# Fitting an antibody to a charged helical surface

How do you get a grip on a surface studded with arginines? Their charged tips are comfortable in water, so a binder that covers them must offer something in return, while also accommodating the acids and small nonpolar groups nearby. That was the problem posed by this largely helical site on the nucleoside 2-deoxyribosyltransferase of Candidatus Cryosericum septentrionale.

Here is the target sequence: MRCIYLAHAVTNAASGYEDMRVAIRTAVPDAKCIEPEGRLLPEIIAETAFDGIKACDVLVADISEYSIGVGVEIGYAFGLGKQIVLIAKETAKDEISPFLRGIAPDILFYSSVGDLSRQLARALRRDNFP

And here is the starting antibody Fv: VH: QVQLQQSGAELVRPGTSVKISCKASGYDFTKYDIGWVKQRPGHGLEWIGDIYPKNGFTNYNEKFKGKATLTADTSSSTAYMQLSSLTSEDSAVYFCATFTPPLDYWGQGTTLTVSS VL: DIQMTQSSSSFSVSLGDRTTITCKASEDVRNDLAWFQQKPGNAPRLLISGTSKLQTGVPSRFSGSGSGKDYTLSITSLQTEDVATYYCQQNLLLVLTFGGGTKLEIK

Backbone model:
Amino acid sequence: MRCIYLAHAVTNAASGYEDMRVAIRTAVPDAKCIEPEGRLLPEIIAETAFDGIKACDVLVADISEYSIGVGVEIGYAFGLGKQIVLIAKETAKDEISPFLRGIAPDILFYSSVGDLSRQLARALRRDNFP
Amino acid sequence: QVQLQQSGAELVRPGTSVKISCKASGYDFTKYDIGWVKQRPGHGLEWIGDIYPKNGFTNYNEKFKGKATLTADTSSSTAYMQLSSLTSEDSAVYFCATFTPPLDYWGQGTTLTVSS
Amino acid sequence: DIQMTQSSSSFSVSLGDRTTITCKASEDVRNDLAWFQQKPGNAPRLLISGTSKLQTGVPSRFSGSGSGKDYTLSITSLQTEDVATYYCQQNLLLVLTFGGGTKLEIK
Repeated sequence: MRCIYLAHAVTNAASGYEDMRVAIRTAVPDAKCIEPEGRLLPEIIAETAFDGIKACDVLVADISEYSIGVGVEIGYAFGLGKQIVLIAKETAKDEISPFLRGIAPDILFYSSVGDLSRQLARALRRDNFP
Repeated sequence: QVQLQQSGAELVRPGTSVKISCKASGYDFTKYDIGWVKQRPGHGLEWIGDIYPKNGFTNYNEKFKGKATLTADTSSSTAYMQLSSLTSEDSAVYFCATFTPPLDYWGQGTTLTVSS
Repeated sequence: DIQMTQSSSSFSVSLGDRTTITCKASEDVRNDLAWFQQKPGNAPRLLISGTSKLQTGVPSRFSGSGSGKDYTLSITSLQTEDVATYYCQQNLLLVLTFGGGTKLEIK
């Protein structure tokens, strides 16, 4: 059973996050997802996120929108040696930080939930390794 | 310009196997999946499965698992579909298509006739 | 496992008229729906992706709409070259499914 930490910008449109959730459920239907809680106090936000990242097998981060918090989560996962999958809307392709491209050069750019689902299945389902 | 060129029509006997090719040009073959679709007269379109050429990852329609095997050769920019244990129900036109999704640019089709 | 139903298998429609083709999904497909046109002897042609995104080179008389489980392809001012079979396809799931097709005929 895969345990997936979902990182996204907290203040972005709810529909974008829901698309991410649907795509992951479609791609890896039996995965356990660790999602950021929306009503945490500032003094426990980082600790809760770091605990979730330590517990996960893979971090999936939506980097379509600029977010310092998402950047910190990616950096922490990288330092722990976790598998990192970066996703972004195709419309954000020209705005991606060179630093993030260095961490995960195969960013999954998507144009629809179905497109994202397929790309995530390819990235997260390692059982069909030829 | 994107182009998919399929191998020619096949006339084969029941119980044999056949391999249909789909040669791509005009785009980076490793960037998009290749999907395969079956069409029998009066039966519409059925998706068989798709393959991601870069690493060989496949998704199959459950109906075609064990019937169809999808492969790709990146050095020749060619996708293949092998159909095994052929019966008259496998007689159809088979299409390959680029898959972005949805299916986008289509090959011309390959007619398969399975005759006793 | 999403079934796609096109309730009409064929229509006869006059030139210049408006017509609609419907497609019903067994589950919400979140607007991940495409429309294809196929003429006899030819491969299908992608007309519309994402419910309403018209593909390059497709005449503006074609349009798509819908949400949830219910989707529509509309053709205004029908032309002779629009005689074809039209298929919907969901591409939300990894397993793709097509509708059964709707054949348009003139007169």

All the structures and binding effects we will discuss were computed, and would need experiments to confirm them. H: and L: mark the antibody's heavy and light chains, each numbered sequentially, and residues without a prefix belong to the target.

In the starting model, H:D33 formed salt bridges with R118 and R122, H:D50 with R118, and L:R30 with D19. Aromatic and aliphatic side chains filled in around them. A script chose the mutations, and each variant was compared with the parent sequence, meaning the best design up to that point.

## 1. H:D33→I + H:F57→S

Predicted binding was far weaker with this pair. In the parent, H:D33 in CDR-H1 balanced the charges of R118 and R122, while H:F57 in CDR-H2 lay against A121, R122 and R125. Isoleucine has no charge, and serine offers little surface. The variant could not be placed reliably on the target, and either loss might have been responsible.

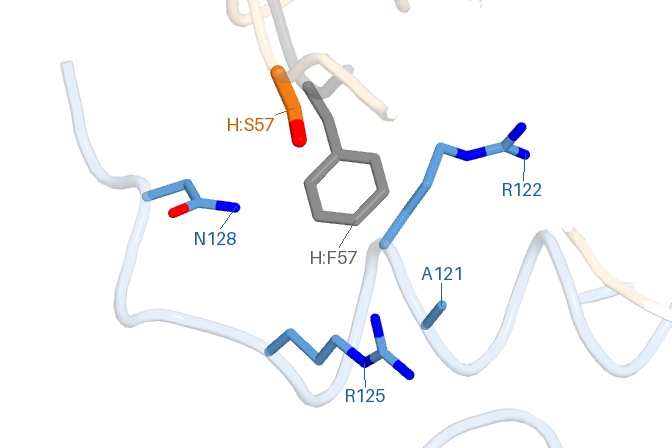
H:F57→S near A121, R122, R125 and N128, overlaid on the parent's pose, with the old side chain gray, the new one orange and target residues blue. In every panel, a dashed line is a polar contact in that particular model; the discussion ignores those that don't recur across predictions.

## 2. H:Y52→D

This variant was predicted to bind worse. The CDR-H2 tyrosine had rested against R122, and you might think an acid would suit an arginine. But the model settled on no dependable arrangement, which suggests that a short carboxylate could not replace the broad face of the ring.

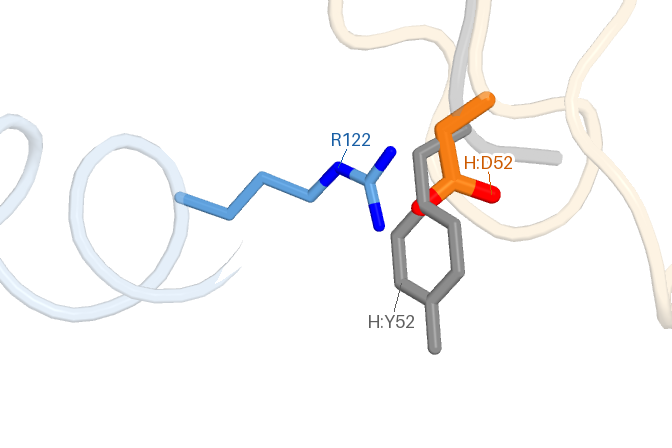
H:Y52→D beside R122.

## 3. H:F57→V + L:L94→D

Here the modelled interface deteriorated sharply, and the binding geometry became uncertain. Valine shrank the side chain covering A121, R122 and R125. In CDR-L3, aspartate put a charge where leucine had nestled against S117, R118 and A121. Both mutations removed nonpolar surface, a plausible cause, though we cannot divide the blame.

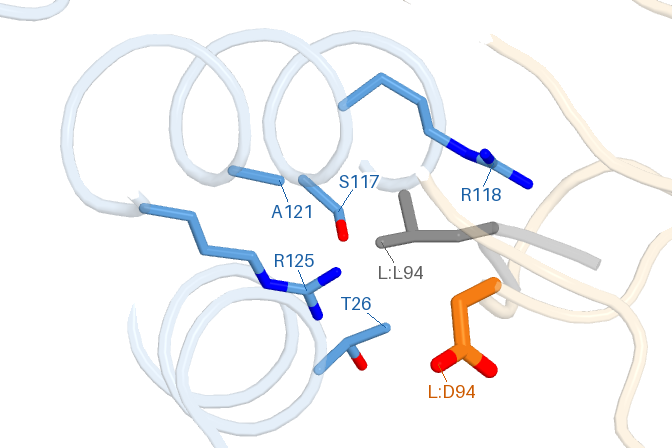
L:L94→D with T26, S117, R118, A121 and R125.

## 4. H:Y52→Q + H:F57→E

The variant scored far below the parent sequence. Both CDR-H2 rings that had flanked R122 gave way to flexible polar chains, and no trustworthy pose emerged. Whatever attraction glutamate had for the nearby arginines, it apparently could not make up for losing the two rings together.

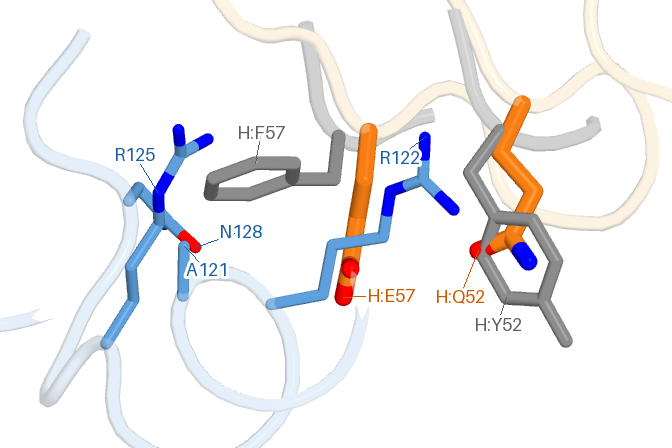
H:Y52→Q + H:F57→E near A121, R122, R125 and N128.

## 5. H:N59→Y + L:D32→P

Predicted binding was much weaker, with no convincing placement on the target. H:N59 in CDR-H2 had only grazed R118, whereas L:D32 in CDR-L1 had hydrogen-bonded to the backbone of G114. Proline cannot supply that side-chain bond and constrains the loop, while the bulky tyrosine may have added crowding.

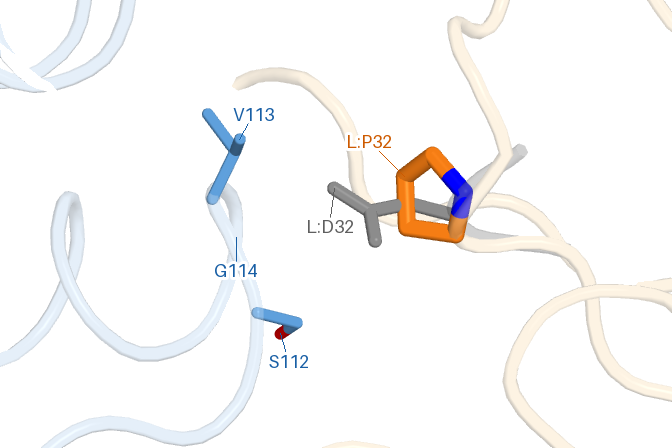
L:D32→P near S112, V113 and G114, overlaid on the parent's pose.

## 6. H:Y52→V + L:L92→H

This combination was predicted to bind far worse. Valine removed the ring beside R122, and histidine brought polarity to the CDR-L3 position where leucine had met V113. The complex was too uncertain to reveal new contacts, so either mutation, or both, could have spoiled the fit.

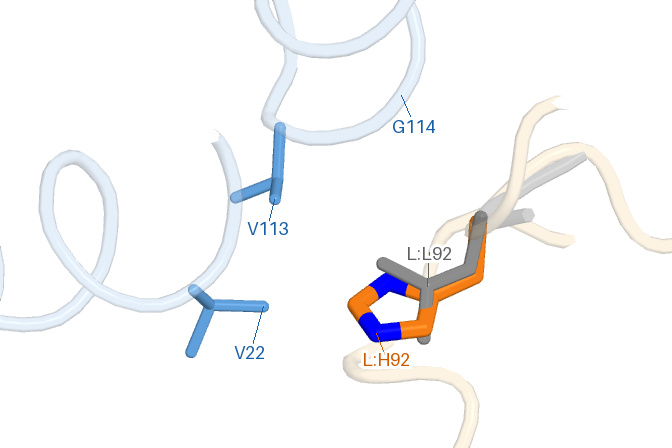
L:L92→H near V22, V113 and G114, overlaid on the parent's pose.

## 7. L:N91→F + L:L93→A

The modelled interface improved, and this variant became the parent sequence. Both CDR-L3 positions were peripheral. L:N91 had brushed G114, and phenylalanine brushed S112 as well. L:L93 had lightly touched T26 and R118, and alanine kept only the touch on R118. Such faint contacts hardly explain the gain. Perhaps the loop sat more comfortably, but neither mutation was tested alone.

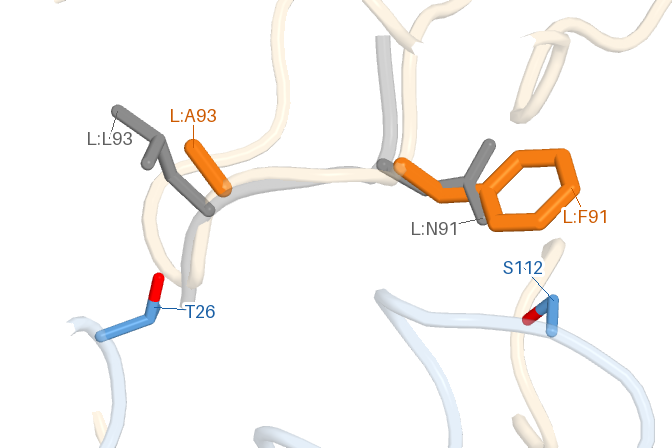
L:N91→F + L:L93→A with S112 and T26.

## 8. L:L94→A

This single mutation scored below the new parent. The leucine had been lying against T26, S117 and R118, with its backbone hydrogen-bonded to R118. Alanine preserved the hydrogen bond but lost the packing. That points to a real contribution from the nonpolar side chain itself.

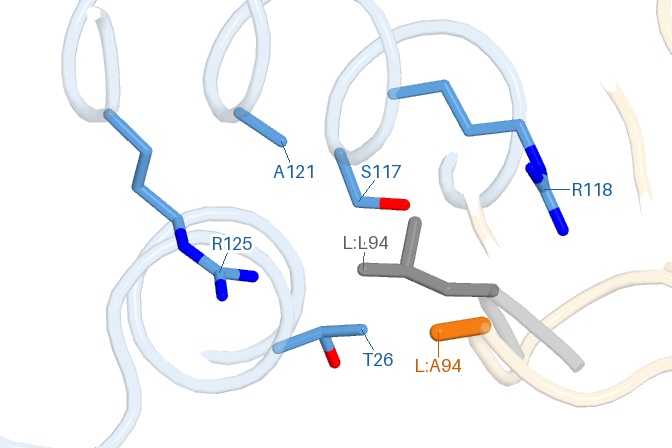
L:L94→A among T26, S117, R118, A121 and R125.

## 9. H:Y52→Q + L:L94→E

Predicted binding became far weaker, and the model found no reliable pose. Glutamine replaced the ring against R122, and glutamate replaced the leucine against T26, S117 and R118. Although glutamate is longer than aspartate, it still brings charge to a spot that seemed to suit a hydrocarbon. Its share of the loss remained unresolved.

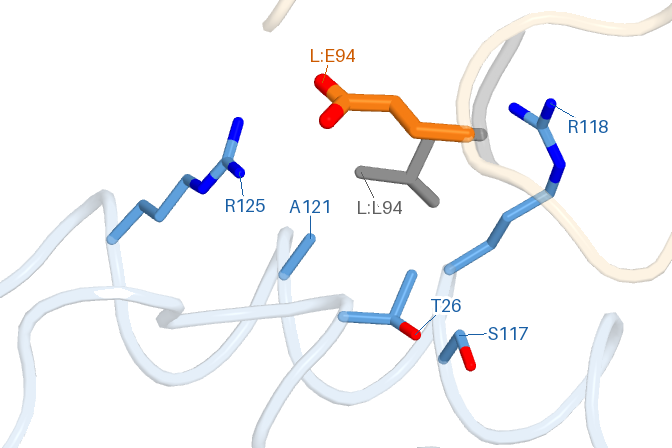
L:L94→E near T26, S117, R118, A121 and R125, overlaid on the parent's pose.

## 10. H:D33→N + L:D32→Q

These two amides scored far below the parent sequence. H:D33 had been forming a salt bridge with R122, and L:D32 a hydrogen bond to the G114 backbone. Asparagine keeps the shape without the charge, while glutamine is both neutral and longer. With the pose now uncertain, we can only infer that at least one carboxylate mattered.

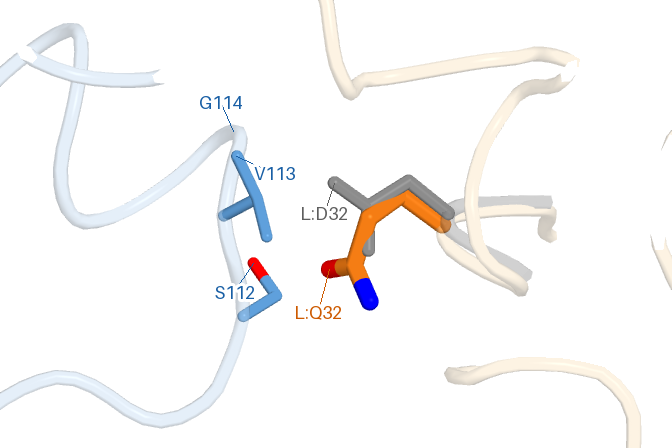
L:D32→Q near S112, V113 and G114, overlaid on the parent's pose.

## 11. H:Y32→R + H:G56→D

This variant was predicted to bind better, and both mutations were carried forward. Neither position, in CDR-H1 and CDR-H2 respectively, made a persistent contact with the target before or after. Longer-range electrostatics or a change in loop shape might have contributed, but the contacts offer no explanation.

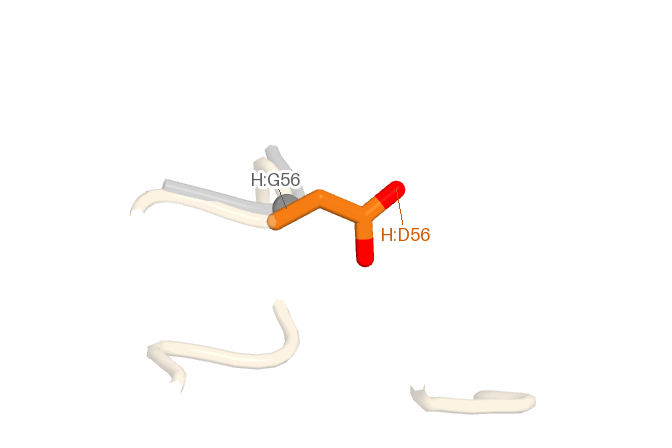
H:G56→D, with no target residue close enough to be drawn.

## 12. H:P101→H + L:D32→T

The modelled interface deteriorated greatly. In CDR-H3, proline had sat against D115 and R118. Histidine stayed against D115 and gained a hydrogen bond to it, but lost the packing with R118. Meanwhile, threonine gave up the bond to the G114 backbone and merely skimmed S112, V113 and G114. Notice that a new hydrogen bond did not guarantee a better design, presumably because the losses outweighed it.

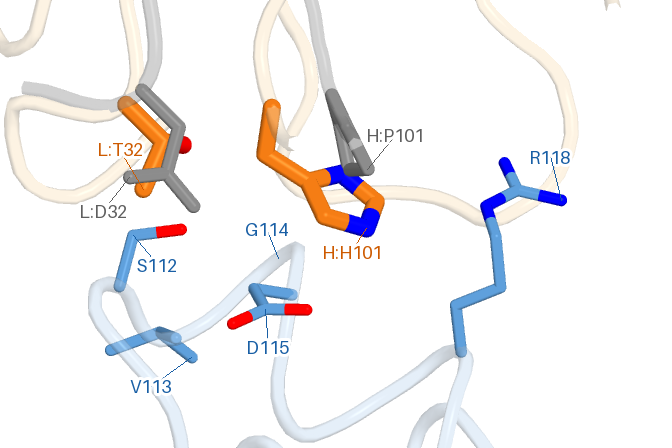
H:P101→H + L:D32→T with S112, V113, G114, D115 and R118.

## 13. H:F99→I

Predicted binding was stronger, making this the new parent sequence. At this CDR-H3 position, phenylalanine and isoleucine both leaned against R118, so the contact partner was unchanged. The smaller, branched side chain may simply have fitted better beside the arginine. Evidently this contact did not require a ring.

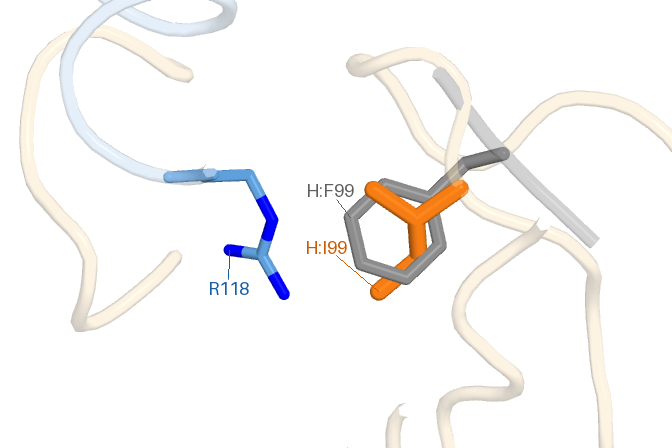
H:F99→I beside R118.

## 14. H:Y52→Q

On its own, this mutation was predicted to bind worse. Glutamine remained against R122 and even hydrogen-bonded to it, but neighboring H:F57 lost its contacts with A121 and R125. The tyrosine may therefore have helped position the CDR-H2 loop, a reading consistent with the poorer results of every variant that replaced it.

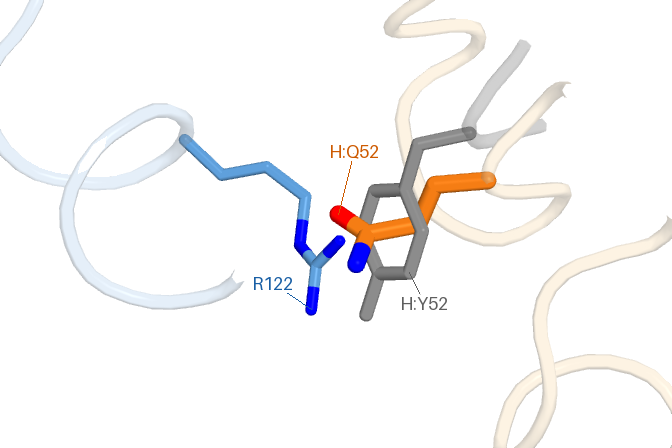
H:Y52→Q beside R122.

## What the target asks of a binder

The best design was variant 13, which combined H:Y32→R + H:G56→D + H:F99→I + L:N91→F + L:L93→A. It scored far above the starting antibody, and its interface was predicted with confidence.

Here is its sequence: VH: QVQLQQSGAELVRPGTSVKISCKASGYDFTKRDIGWVKQRPGHGLEWIGDIYPKNDFTNYNEKFKGKATLTADTSSSTAYMQLSSLTSEDSAVYFCATITPPLDYWGQGTTLTVSS VL: DIQMTQSSSSFSVSLGDRTTITCKASEDVRNDLAWFQQKPGNAPRLLISGTSKLQTGVPSRFSGSGSGKDYTLSITSLQTEDVATYYCQQFLALVLTFGGGTKLEIK

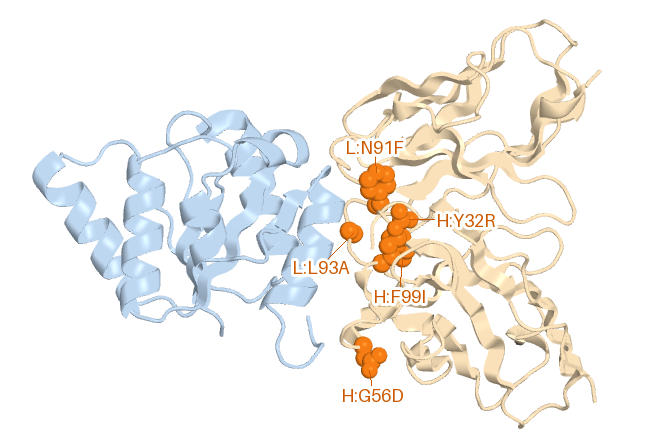
The final complex, with the target pale blue, the binder pale orange and side chains differing from the start shown as orange spheres.

So what did the predictions favor? Around the arginines, they favored charge pairing combined with packing. H:D33 paired with R118 and R122, and H:D50 with R118. Aromatic rings suited CDR-H2, where H:Y52 met R122 and H:F57 spread across A121, R122, R125 and N128. Nonpolar side chains enclosed R118, namely H:I99, H:P101 and L:L94, the last also bonding to it through its backbone.

Elsewhere, the best model retained L:D32 for the G114 backbone, L:L92 against V113, and L:R30 pairing with D19 while touching V22. Support for individual residues varied: H:D50 and L:R30 were never mutated, and several others changed only in pairs. The clearest evidence was for tyrosine at H:Y52, leucine at L:L94 and isoleucine at H:I99.

The predictions argued against neutralizing the contacting aspartates, trimming L:L94, or trading the CDR-H2 rings for smaller or polar groups, even when an acid or a hydrogen bond looked tempting. They favored keeping that core of charges and packing, refining the nonpolar fit beside R118, and exploring positions at the margins.